# Interface edits to a nanobody against a DUF7079 domain-containing protein

The starting design is a nanobody set against a DUF7079 domain-containing protein from Bacteroidota.

Target: MIDHQDIEIRTPVWIALSEFYLDTELTNEDFDRIAAIFQNSGLTLKELKEIDLFEVFTFLQPNLLSIAGAWSGFEEEWLLAHCEKRYRRRKNILHRLNCKFWNIFFYWMRRNCWEQIEKRMSII

Starting nanobody: DVQLVESGGGLVNPGGSLRLSCAASGRTYSIYSMGWFRQAPGKEREFVVAINYRGKTKDAVSLEGRFTISRDNAKNTVYLQINSLRPEDTAVYYCASSTRISRDVDGFEDNVNYWGQGTLVTVSS

This is the structural model for those sequences.
């Protein structure tokens, strides 16, 4: 059963998290903007990392791994539809284990993004 | 949803200048790329210029740098400065926005999601 309030809160968070999966680097100004979006969501850092891991990571990670052509960006409707699909499965044990397994191998590719966000959210 | 409202159109003399504005409202506008198209009578709509959230710009080569876009994030507004106006610049100018999550601007013209109603620019002959 879909909780519409959860999806409304997540929508700007999913869009911001997707930037970790673009093939170009984020600047300090980008991290300031993203951190503000995360702070305005009212979600904790732990909750944000869980949303990333279970709702975003597995379908966007291939963009960082593509050899034949990195995407220049993500269509918003496509992004939100796929994030919502994973949101509905976020508590499924097999889905969670799959996400955690792949995260062992690939977290390093977005570790800096989380380090930069943590600095900004710990000050506030 | 994003709403785009253009203003600043009007009648100008050849060689003059004009500044168009486009105010954006709605959610998630800060990451969106924005730009301008125009449509002259009897012609297809053509790309003029675009700007992304970082201030990177792209313009149509045929316009010879006479069209400059700028962005005021505090007002959620983009501007089109048109210099050295020619009669062939007479057109309806449309503000456009892309909801594509991207750090470049090169694909803007193929990825427009929202359009304004347009503002008419007439250059007297």
């Amino acid at each position: 059963m879909i909780d519409h309030q959860d999806i409304e809160i997540r929508t700007p968070v999913w869009i911001a998290l997707s930037e970790f999966y673009l093939d170009t680097e984020l600047t300090n100004e980008d991290f300031d903007r993203i951190a503000a979006i995360f702070q305005n969501s009212g979600l904790t850092l732990k909750e944000l990392k869980e949303i990333d891991l279970f709702e975003v990571f597995t379908f966007l990670q291939p963009n960082l791994l593509s050899i034949a052509g990195a995407w220049s960006g993500f269509e918003e409707e496509w992004l939100l539809a796929h994030c919502e699909k994973r949101y509905r499965r976020r508590k499924n044990i097999l889905h969670r284990l799959n996400c955690k397994f792949w995260n062992i191998f690939f977290y390093w590719m977005r570790r800096n993004c989380w380090e930069q966000i943590e600095k900004r959210m710990s000050i506030i | 949803d994003v709403q785009l409202v253009e203003s600043g159109g009007g009648l100008v003399n050849p060689g003059g200048s004009l500044r168009l504005s486009c105010a954006a409202s709605g959610r998630t506008y800060s990451i969106y790329s924005m730009g301008w198209f125009r449509q002259a009578p009897g012609k297809e709509r053509e790309f003029v210029v675009a700007i992304n959230y970082r201030g990177k710009t792209k313009d149509a080569v045929s316009l010879e740098g006479r069209f400059t876009i700028s962005r005021d994030n505090a007002k959620n507004t983009v501007y089109l400065q048109i210099n050295s106006l020619r009669p062939e610049d007479t057109a309806v100018y449309y503000c456009a926005s892309s909801t594509r999550i991207s750090r470049d601007v090169d694909g803007f013209e193929d990825n427009v999601n929202y359009w304004g109603q347009g503002t008419l620019v007439t250059v007297s002959s």

Numbering runs sequentially along each chain and follows no antibody scheme. All structures and outcomes here are computed predictions, not measurements.

The binder's CDR3 lies along a target loop, with Arg100, Ile101 and Ser102 hydrogen bonding to the backbone from Ser72 to Phe74. In CDR2, Tyr53 and Arg54 meet target Asp30, while in CDR1, Arg27 and Tyr32 reach target Glu76. Each step edits the running best, and its edits are dropped unless described as carried forward.

## Step 1: Arg54Tyr + Arg103Asp

Binder Arg54 forms a salt bridge with target Asp30 and bonds to the Glu25 backbone. Binder Arg103 hydrogen bonds to target Glu19 and Thr24 and rests against Leu22 and Leu26. The pair is predicted to be a heavy loser for binding. No reliable pose emerges, plausibly because an acidic patch loses two positive partners and faces a new carboxylate.

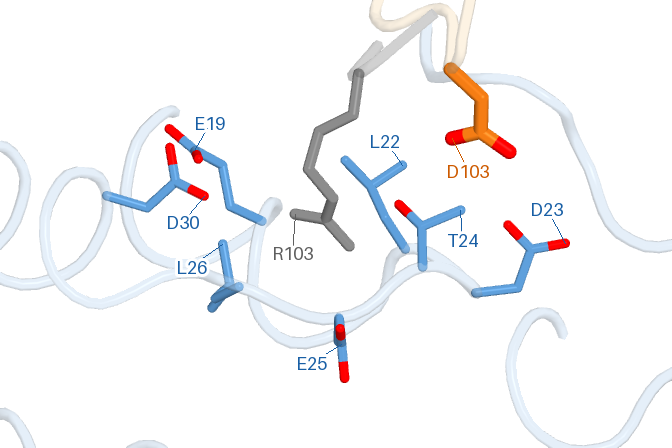
Arg103Asp, laid onto the earlier pose near target Glu19, Leu22 and Thr24, with the old side chain gray, the new one orange and target residues blue. Here and below, any dashes link polar atoms that lie close in one sampled model; only those that persist from model to model count as bonds in the text.

## Step 2: Tyr53Val + Ile101Leu

Binder Tyr53 hydrogen bonds to target Asp30 and leans on Arg33, while binder Ile101 touches target Ile15 and pairs backbones with Phe74. When both edits are introduced, predicted binding declines. Val53 keeps only the Arg33 contact, and Leu101 adds packing on target Phe74 and Leu79. Binder Arg54 trades its salt bridge from target Asp30 to Glu19 and releases the Glu25 backbone, which may outweigh the added packing.

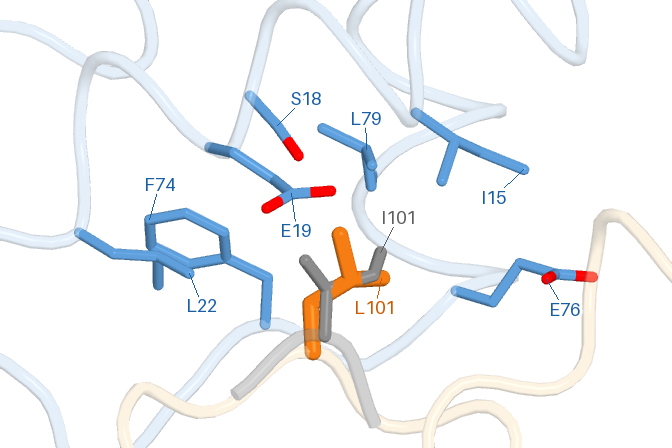
Ile101Leu among target Ile15, Phe74 and Leu79.

## Step 3: Thr99Ser + Ile101Leu

Binder Thr99 rests against target Glu76, and binder Ile101 against target Ile15. Relative to the running best, the pair seems to strongly disfavor complex formation in the model. The binder's placement becomes uncertain. Both edits remove beta-branching, which may loosen CDR3.

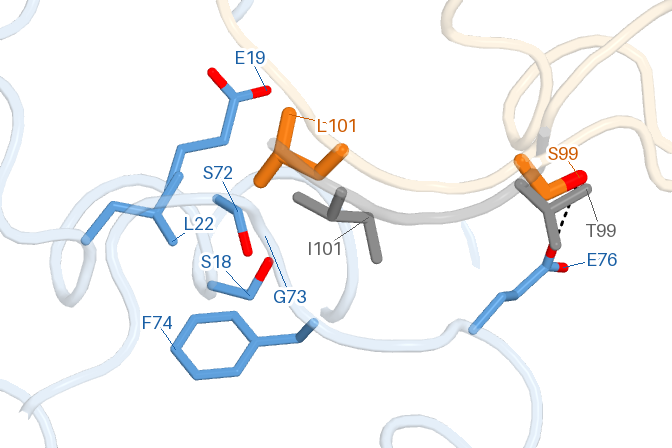
Thr99Ser + Ile101Leu near target Phe74 and Glu76.

## Step 4: Ile31Arg + Arg100His

Binder Ile31 touches target Glu19, and binder Arg100 engages the target's Gly73 backbone and Glu75 carboxylate. This set falls far short of the running best in prediction. No dependable pose is found. Histidine, shorter and mostly neutral, probably cannot replace the Glu75 salt bridge, though Arg31 may also contribute.

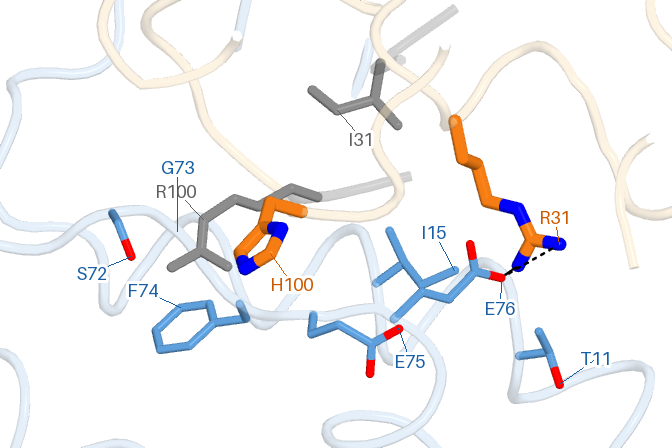
Ile31Arg + Arg100His with target Ile15, Gly73 and Glu75.

## Step 5: Thr99Lys

Binder Thr99 sits against target Glu76. The complex bearing lysine here is predicted to be much looser than with the running best. The model cannot place it confidently despite the complementary charge, suggesting that a long side chain fits poorly.

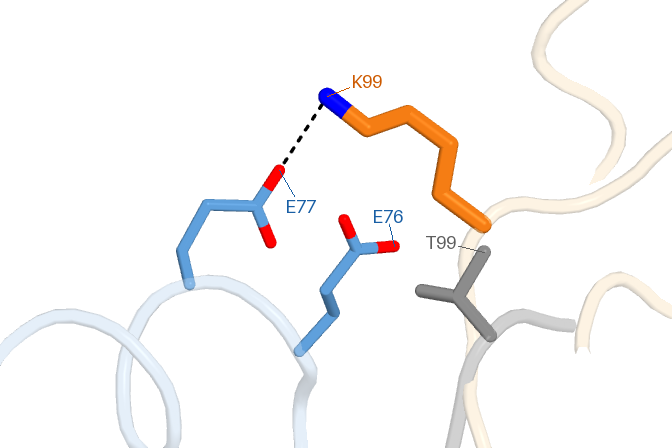
Thr99Lys beside target Glu76 and Glu77.

## Step 6: Tyr32Trp + Arg54Ile

Binder Tyr32 hydrogen bonds to target Glu76, and binder Arg54 to the target's Glu25 backbone, alongside its Asp30 salt bridge. The pair counts as a predicted loser for binding. Trp32 settles on target Ile15, Ile54 only grazes Asp30, and binder Tyr53 switches from target Asp30 to Glu19. Losing these polar links to Asp30 is one likely cost.

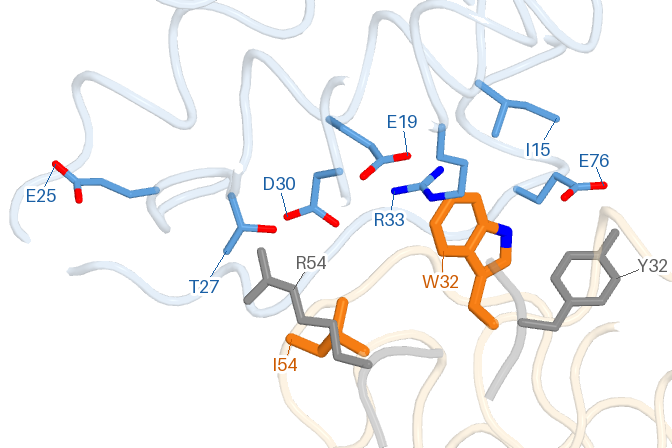
Tyr32Trp + Arg54Ile with target Ile15, Glu25 and Asp30.

## Step 7: Tyr53Asp

Binder Tyr53 contacts target Asp30 and Arg33. With aspartate introduced, predicted binding improves, and the edit is carried forward. Asp53 lies close to the like-charged target Asp30, so its own contacts do not explain the gain. Binder Tyr32, however, leaves target Glu76 to pack on Ile15 and Glu19 and hydrogen bond to Glu19. That shift may be the benefit, even as binder Arg103 loses backbone bonds.

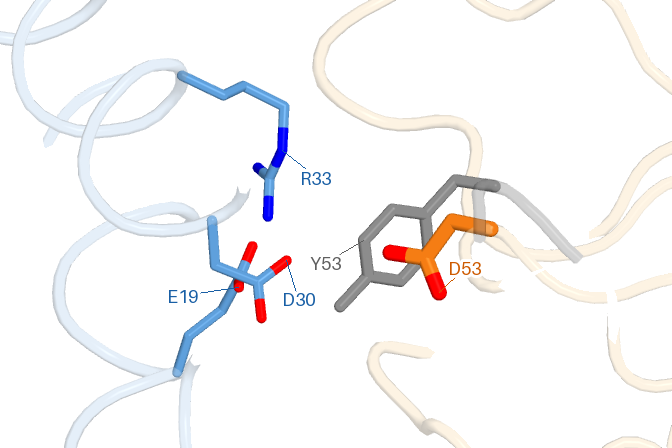
Tyr53Asp near target Glu19, Asp30 and Arg33.

## Step 8: Tyr32Arg + Thr99Gln

Binder Tyr32 now spans target Ile15 and Glu19, and binder Thr99 touches target Glu76. These edits appear to disfavor the modelled complex sharply. No convincing pose remains. Either the loss of the ring or the longer side chain at 99 could be responsible.

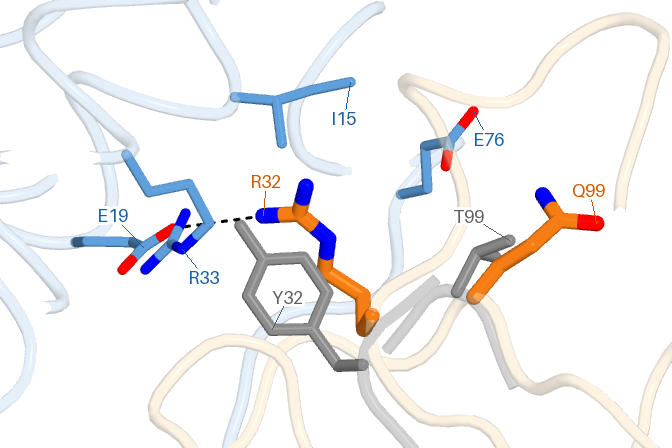
Tyr32Arg + Thr99Gln with target Ile15, Glu19 and Glu76.

## Step 9: Ser30Lys

In the running best, binder Ser30 hydrogen bonds to target Glu76. Lysine underperforms it by a wide predicted margin. The pose becomes unreliable, perhaps because lysine is too long to occupy the place of a small hydroxyl.

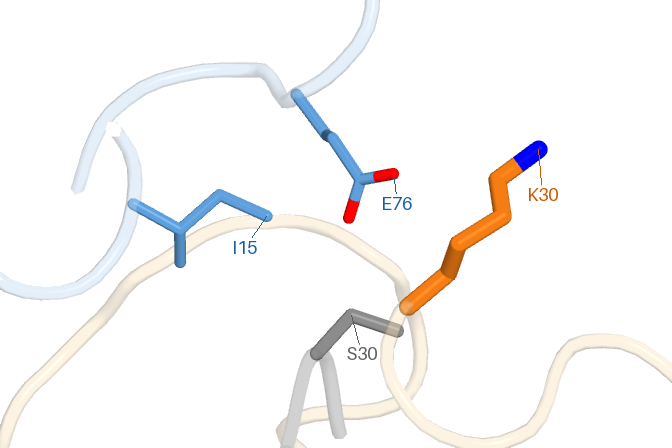
Ser30Lys near target Ile15 and Glu76.

## Step 10: Arg54Met + Ser102Glu

Binder Arg54 holds target Glu25 and Asp30, while binder Ser102 bonds to the target's Ser72 backbone. The edited complex is expected to be far looser. It has no settled pose. Methionine cannot form the salt bridge, and glutamate brings negative charge to an acidic surface, so either may hurt.

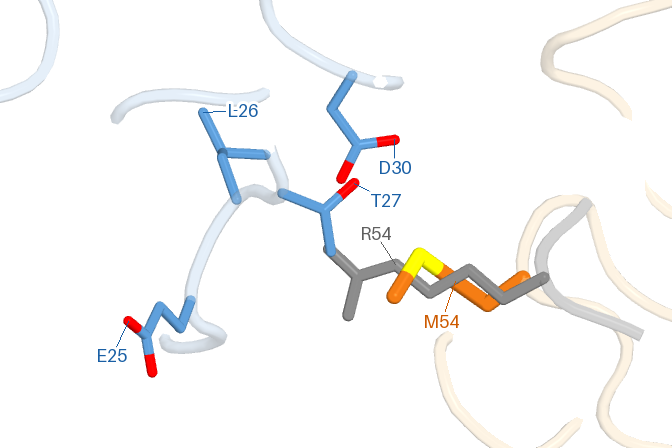
Arg54Met, laid onto the earlier pose near target Glu25 and Asp30.

## Step 11: Tyr29Val

Binder Tyr29 lies against Pro12 and Ile15 on a target helix. Valine rates as a severe loser for predicted binding. The binder is no longer placed with confidence, probably because valine is too small to cover this nonpolar patch.

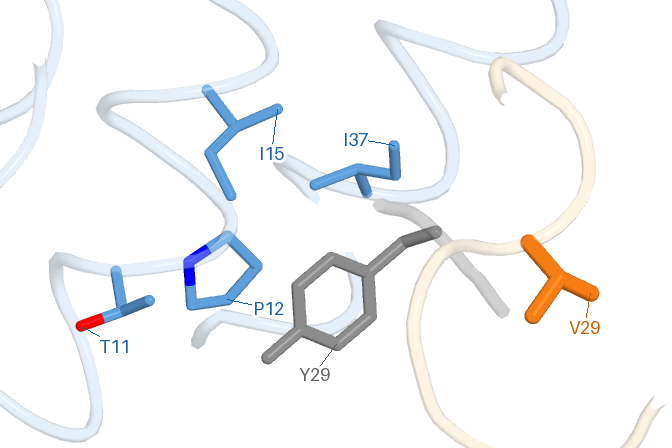
Tyr29Val, laid onto the earlier pose near target Pro12 and Ile15.

## Step 12: Ser30Ile + Thr99Asp

Binder Ser30 and Thr99 both contact target Glu76. When the pair is introduced, predicted binding declines steeply. No trustworthy pose results. Isoleucine lacks the bonding hydroxyl, and aspartate would likely repel the glutamate.

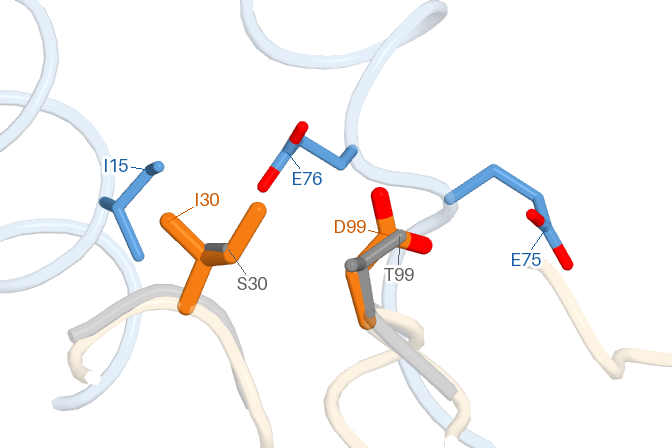
Ser30Ile + Thr99Asp, laid onto the earlier pose near target Glu75 and Glu76.

## Step 13: Ile101Ser + Arg103Pro

Binder Ile101 nestles against target Ile15, Leu22 and Phe74, and binder Arg103 now forms salt bridges with target Glu19 and Asp30. The pair seems to work heavily against the predicted complex. The model finds no secure placement, consistent with losing both hydrophobic packing and charge pairing.

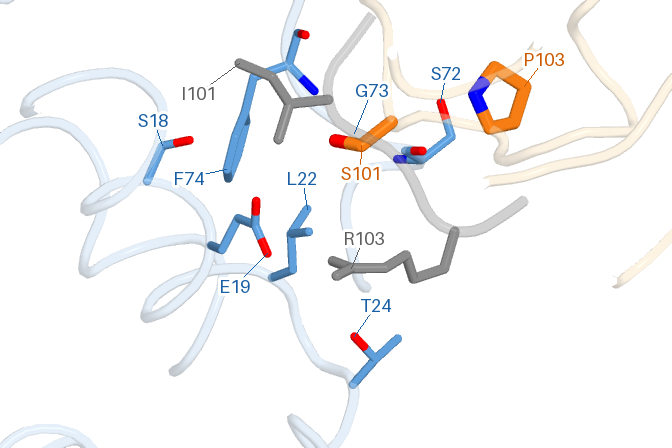
Ile101Ser + Arg103Pro, laid onto the earlier pose near target Glu19, Leu22 and Phe74.

## Step 14: Ser33Gly + Asp53Phe

Binder Ser33 has no persistent target contact, and binder Asp53 sits near target Asp30. This set outperforms the running best in prediction and is carried forward. Gly33 also stays off the target, while Phe53 packs on target Arg33. Binder Arg103 moves away from target Arg33 but loses its Asp30 salt bridge. Relief of like-charge repulsion may help, although the two edits cannot be separated.

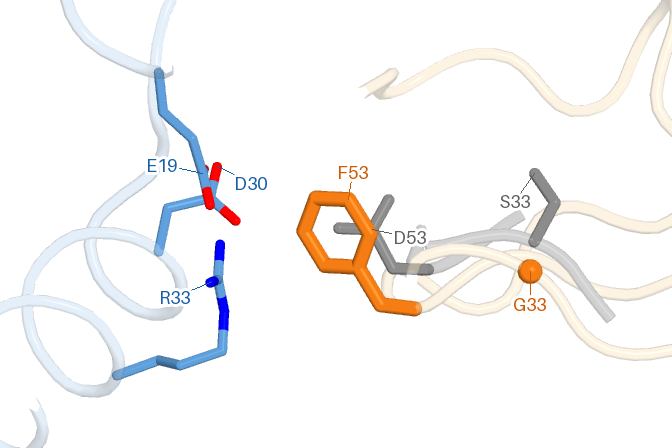
Ser33Gly + Asp53Phe near target Asp30 and Arg33.

## Step 15: Tyr29Leu + Phe53Tyr

Binder Tyr29 covers target Pro12 and Ile15, and binder Phe53 leans on target Arg33. The resulting complex is predicted to be much looser. Its pose is uncertain. Losing the ring at 29 fits the earlier valine result, but the restored Tyr53 may share the cost.

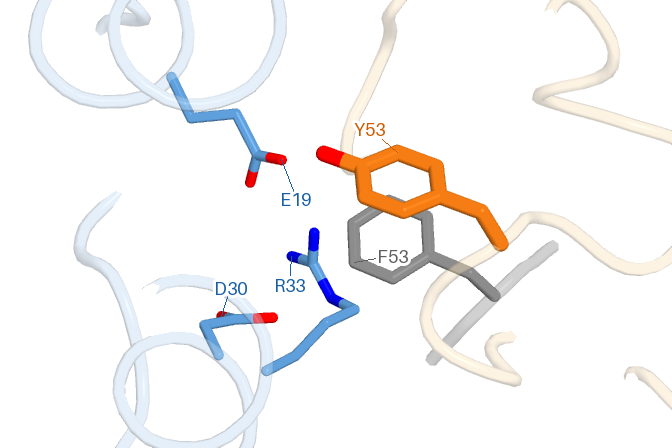
Phe53Tyr near target Glu19, Asp30 and Arg33.

## Step 16: Tyr32His

Binder Tyr32 packs on target Ile15 and Glu19 and hydrogen bonds to the latter. Histidine is a major loser for modelled binding. His32 gives up those contacts and bonds to target Glu76, while binder Thr99 loses a hydrogen bond to that residue. The smaller ring apparently cannot span Ile15 and Glu19.

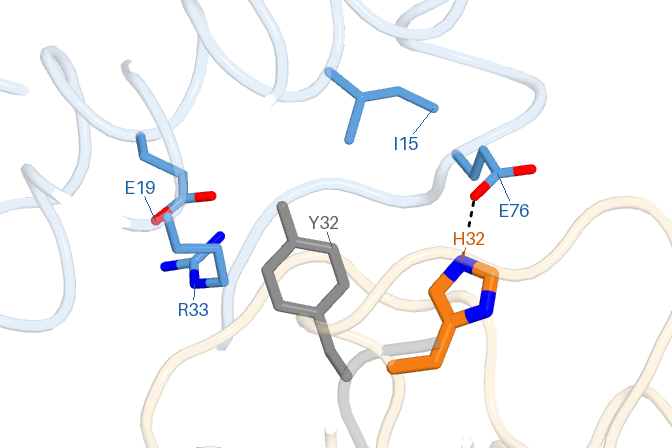
Tyr32His among target Ile15, Glu19 and Glu76.

## Step 17: Phe53Leu + Gly107Ser

Binder Phe53 rests on target Arg33, and binder Gly107 makes no lasting target contact. With both edits introduced, predicted binding improves, and they are carried forward. Leu53 keeps the Arg33 contact, Ser107 remains off the target, and binder Arg103 regains a bond to the target's Glu19 backbone. Small losses occur at binder Thr99 and Ile101, so the contacts do not clearly explain the gain.

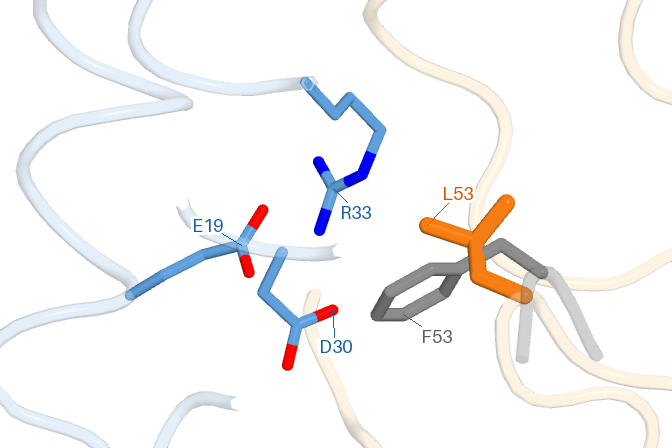
Phe53Leu near target Glu19, Asp30 and Arg33.

## Step 18: Leu53Tyr + Ile101Leu

Binder Leu53 touches target Arg33, and binder Ile101 touches target Ile15 and Phe74. Relative to the running best, the pair seems to greatly disfavor the computed complex. No firm pose is obtained. Both edits have appeared in earlier losing pairs, so either could be the cause.

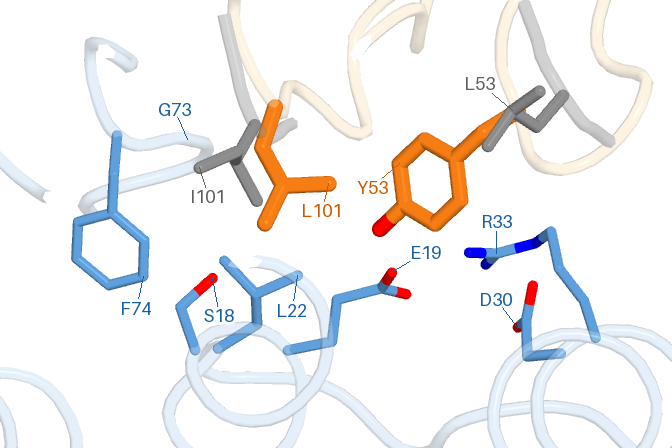
Leu53Tyr + Ile101Leu with target Leu22, Arg33 and Phe74.

## The best design

The best design comes from step 17 and differs from the start by Ser33Gly + Tyr53Leu + Gly107Ser. It has a confidently modelled interface and is predicted to bind far better than the start.

Final nanobody: DVQLVESGGGLVNPGGSLRLSCAASGRTYSIYGMGWFRQAPGKEREFVVAINLRGKTKDAVSLEGRFTISRDNAKNTVYLQINSLRPEDTAVYYCASSTRISRDVDSFEDNVNYWGQGTLVTVSS

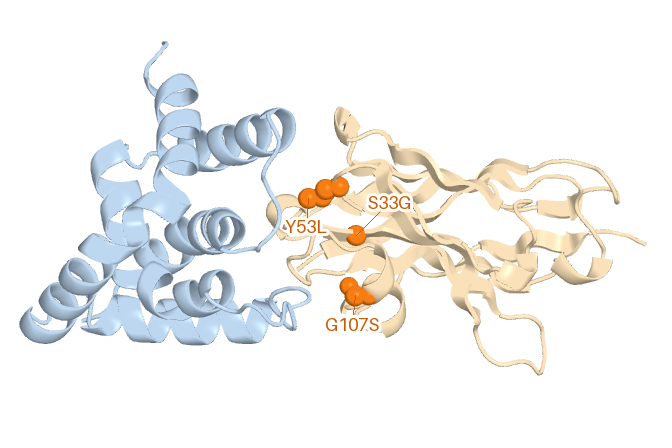
The final complex, with the target pale blue, the binder pale orange and side chains that differ from the start as orange spheres.

## What the target wants

The predictions favor tyrosines at binder positions 29 and 32, covering target Pro12 and Ile15 and hydrogen bonding to Glu19. Smaller replacements fare badly at both. In CDR3, they favor keeping Ile101 against target Ile15 and Phe74, with Arg100 and Ser102 bonding to the adjacent target backbone. Even leucine at 101 appears only in losing pairs.

Binder Arg27, Arg54 and Arg103 pair with target Glu76, Asp30 and Glu19, respectively, though edits at 54 and 103 come only in pairs and 27 is untested. Position 53 is the most adaptable, and the best design places leucine there against target Arg33.

The predictions argue against removing the interface arginines, returning tyrosine to 53, or replacing the small hydroxyl residues Ser30 and Thr99. Lysine at either of those two positions fares poorly, suggesting that positive charge suits this acidic surface only where the side chain fits.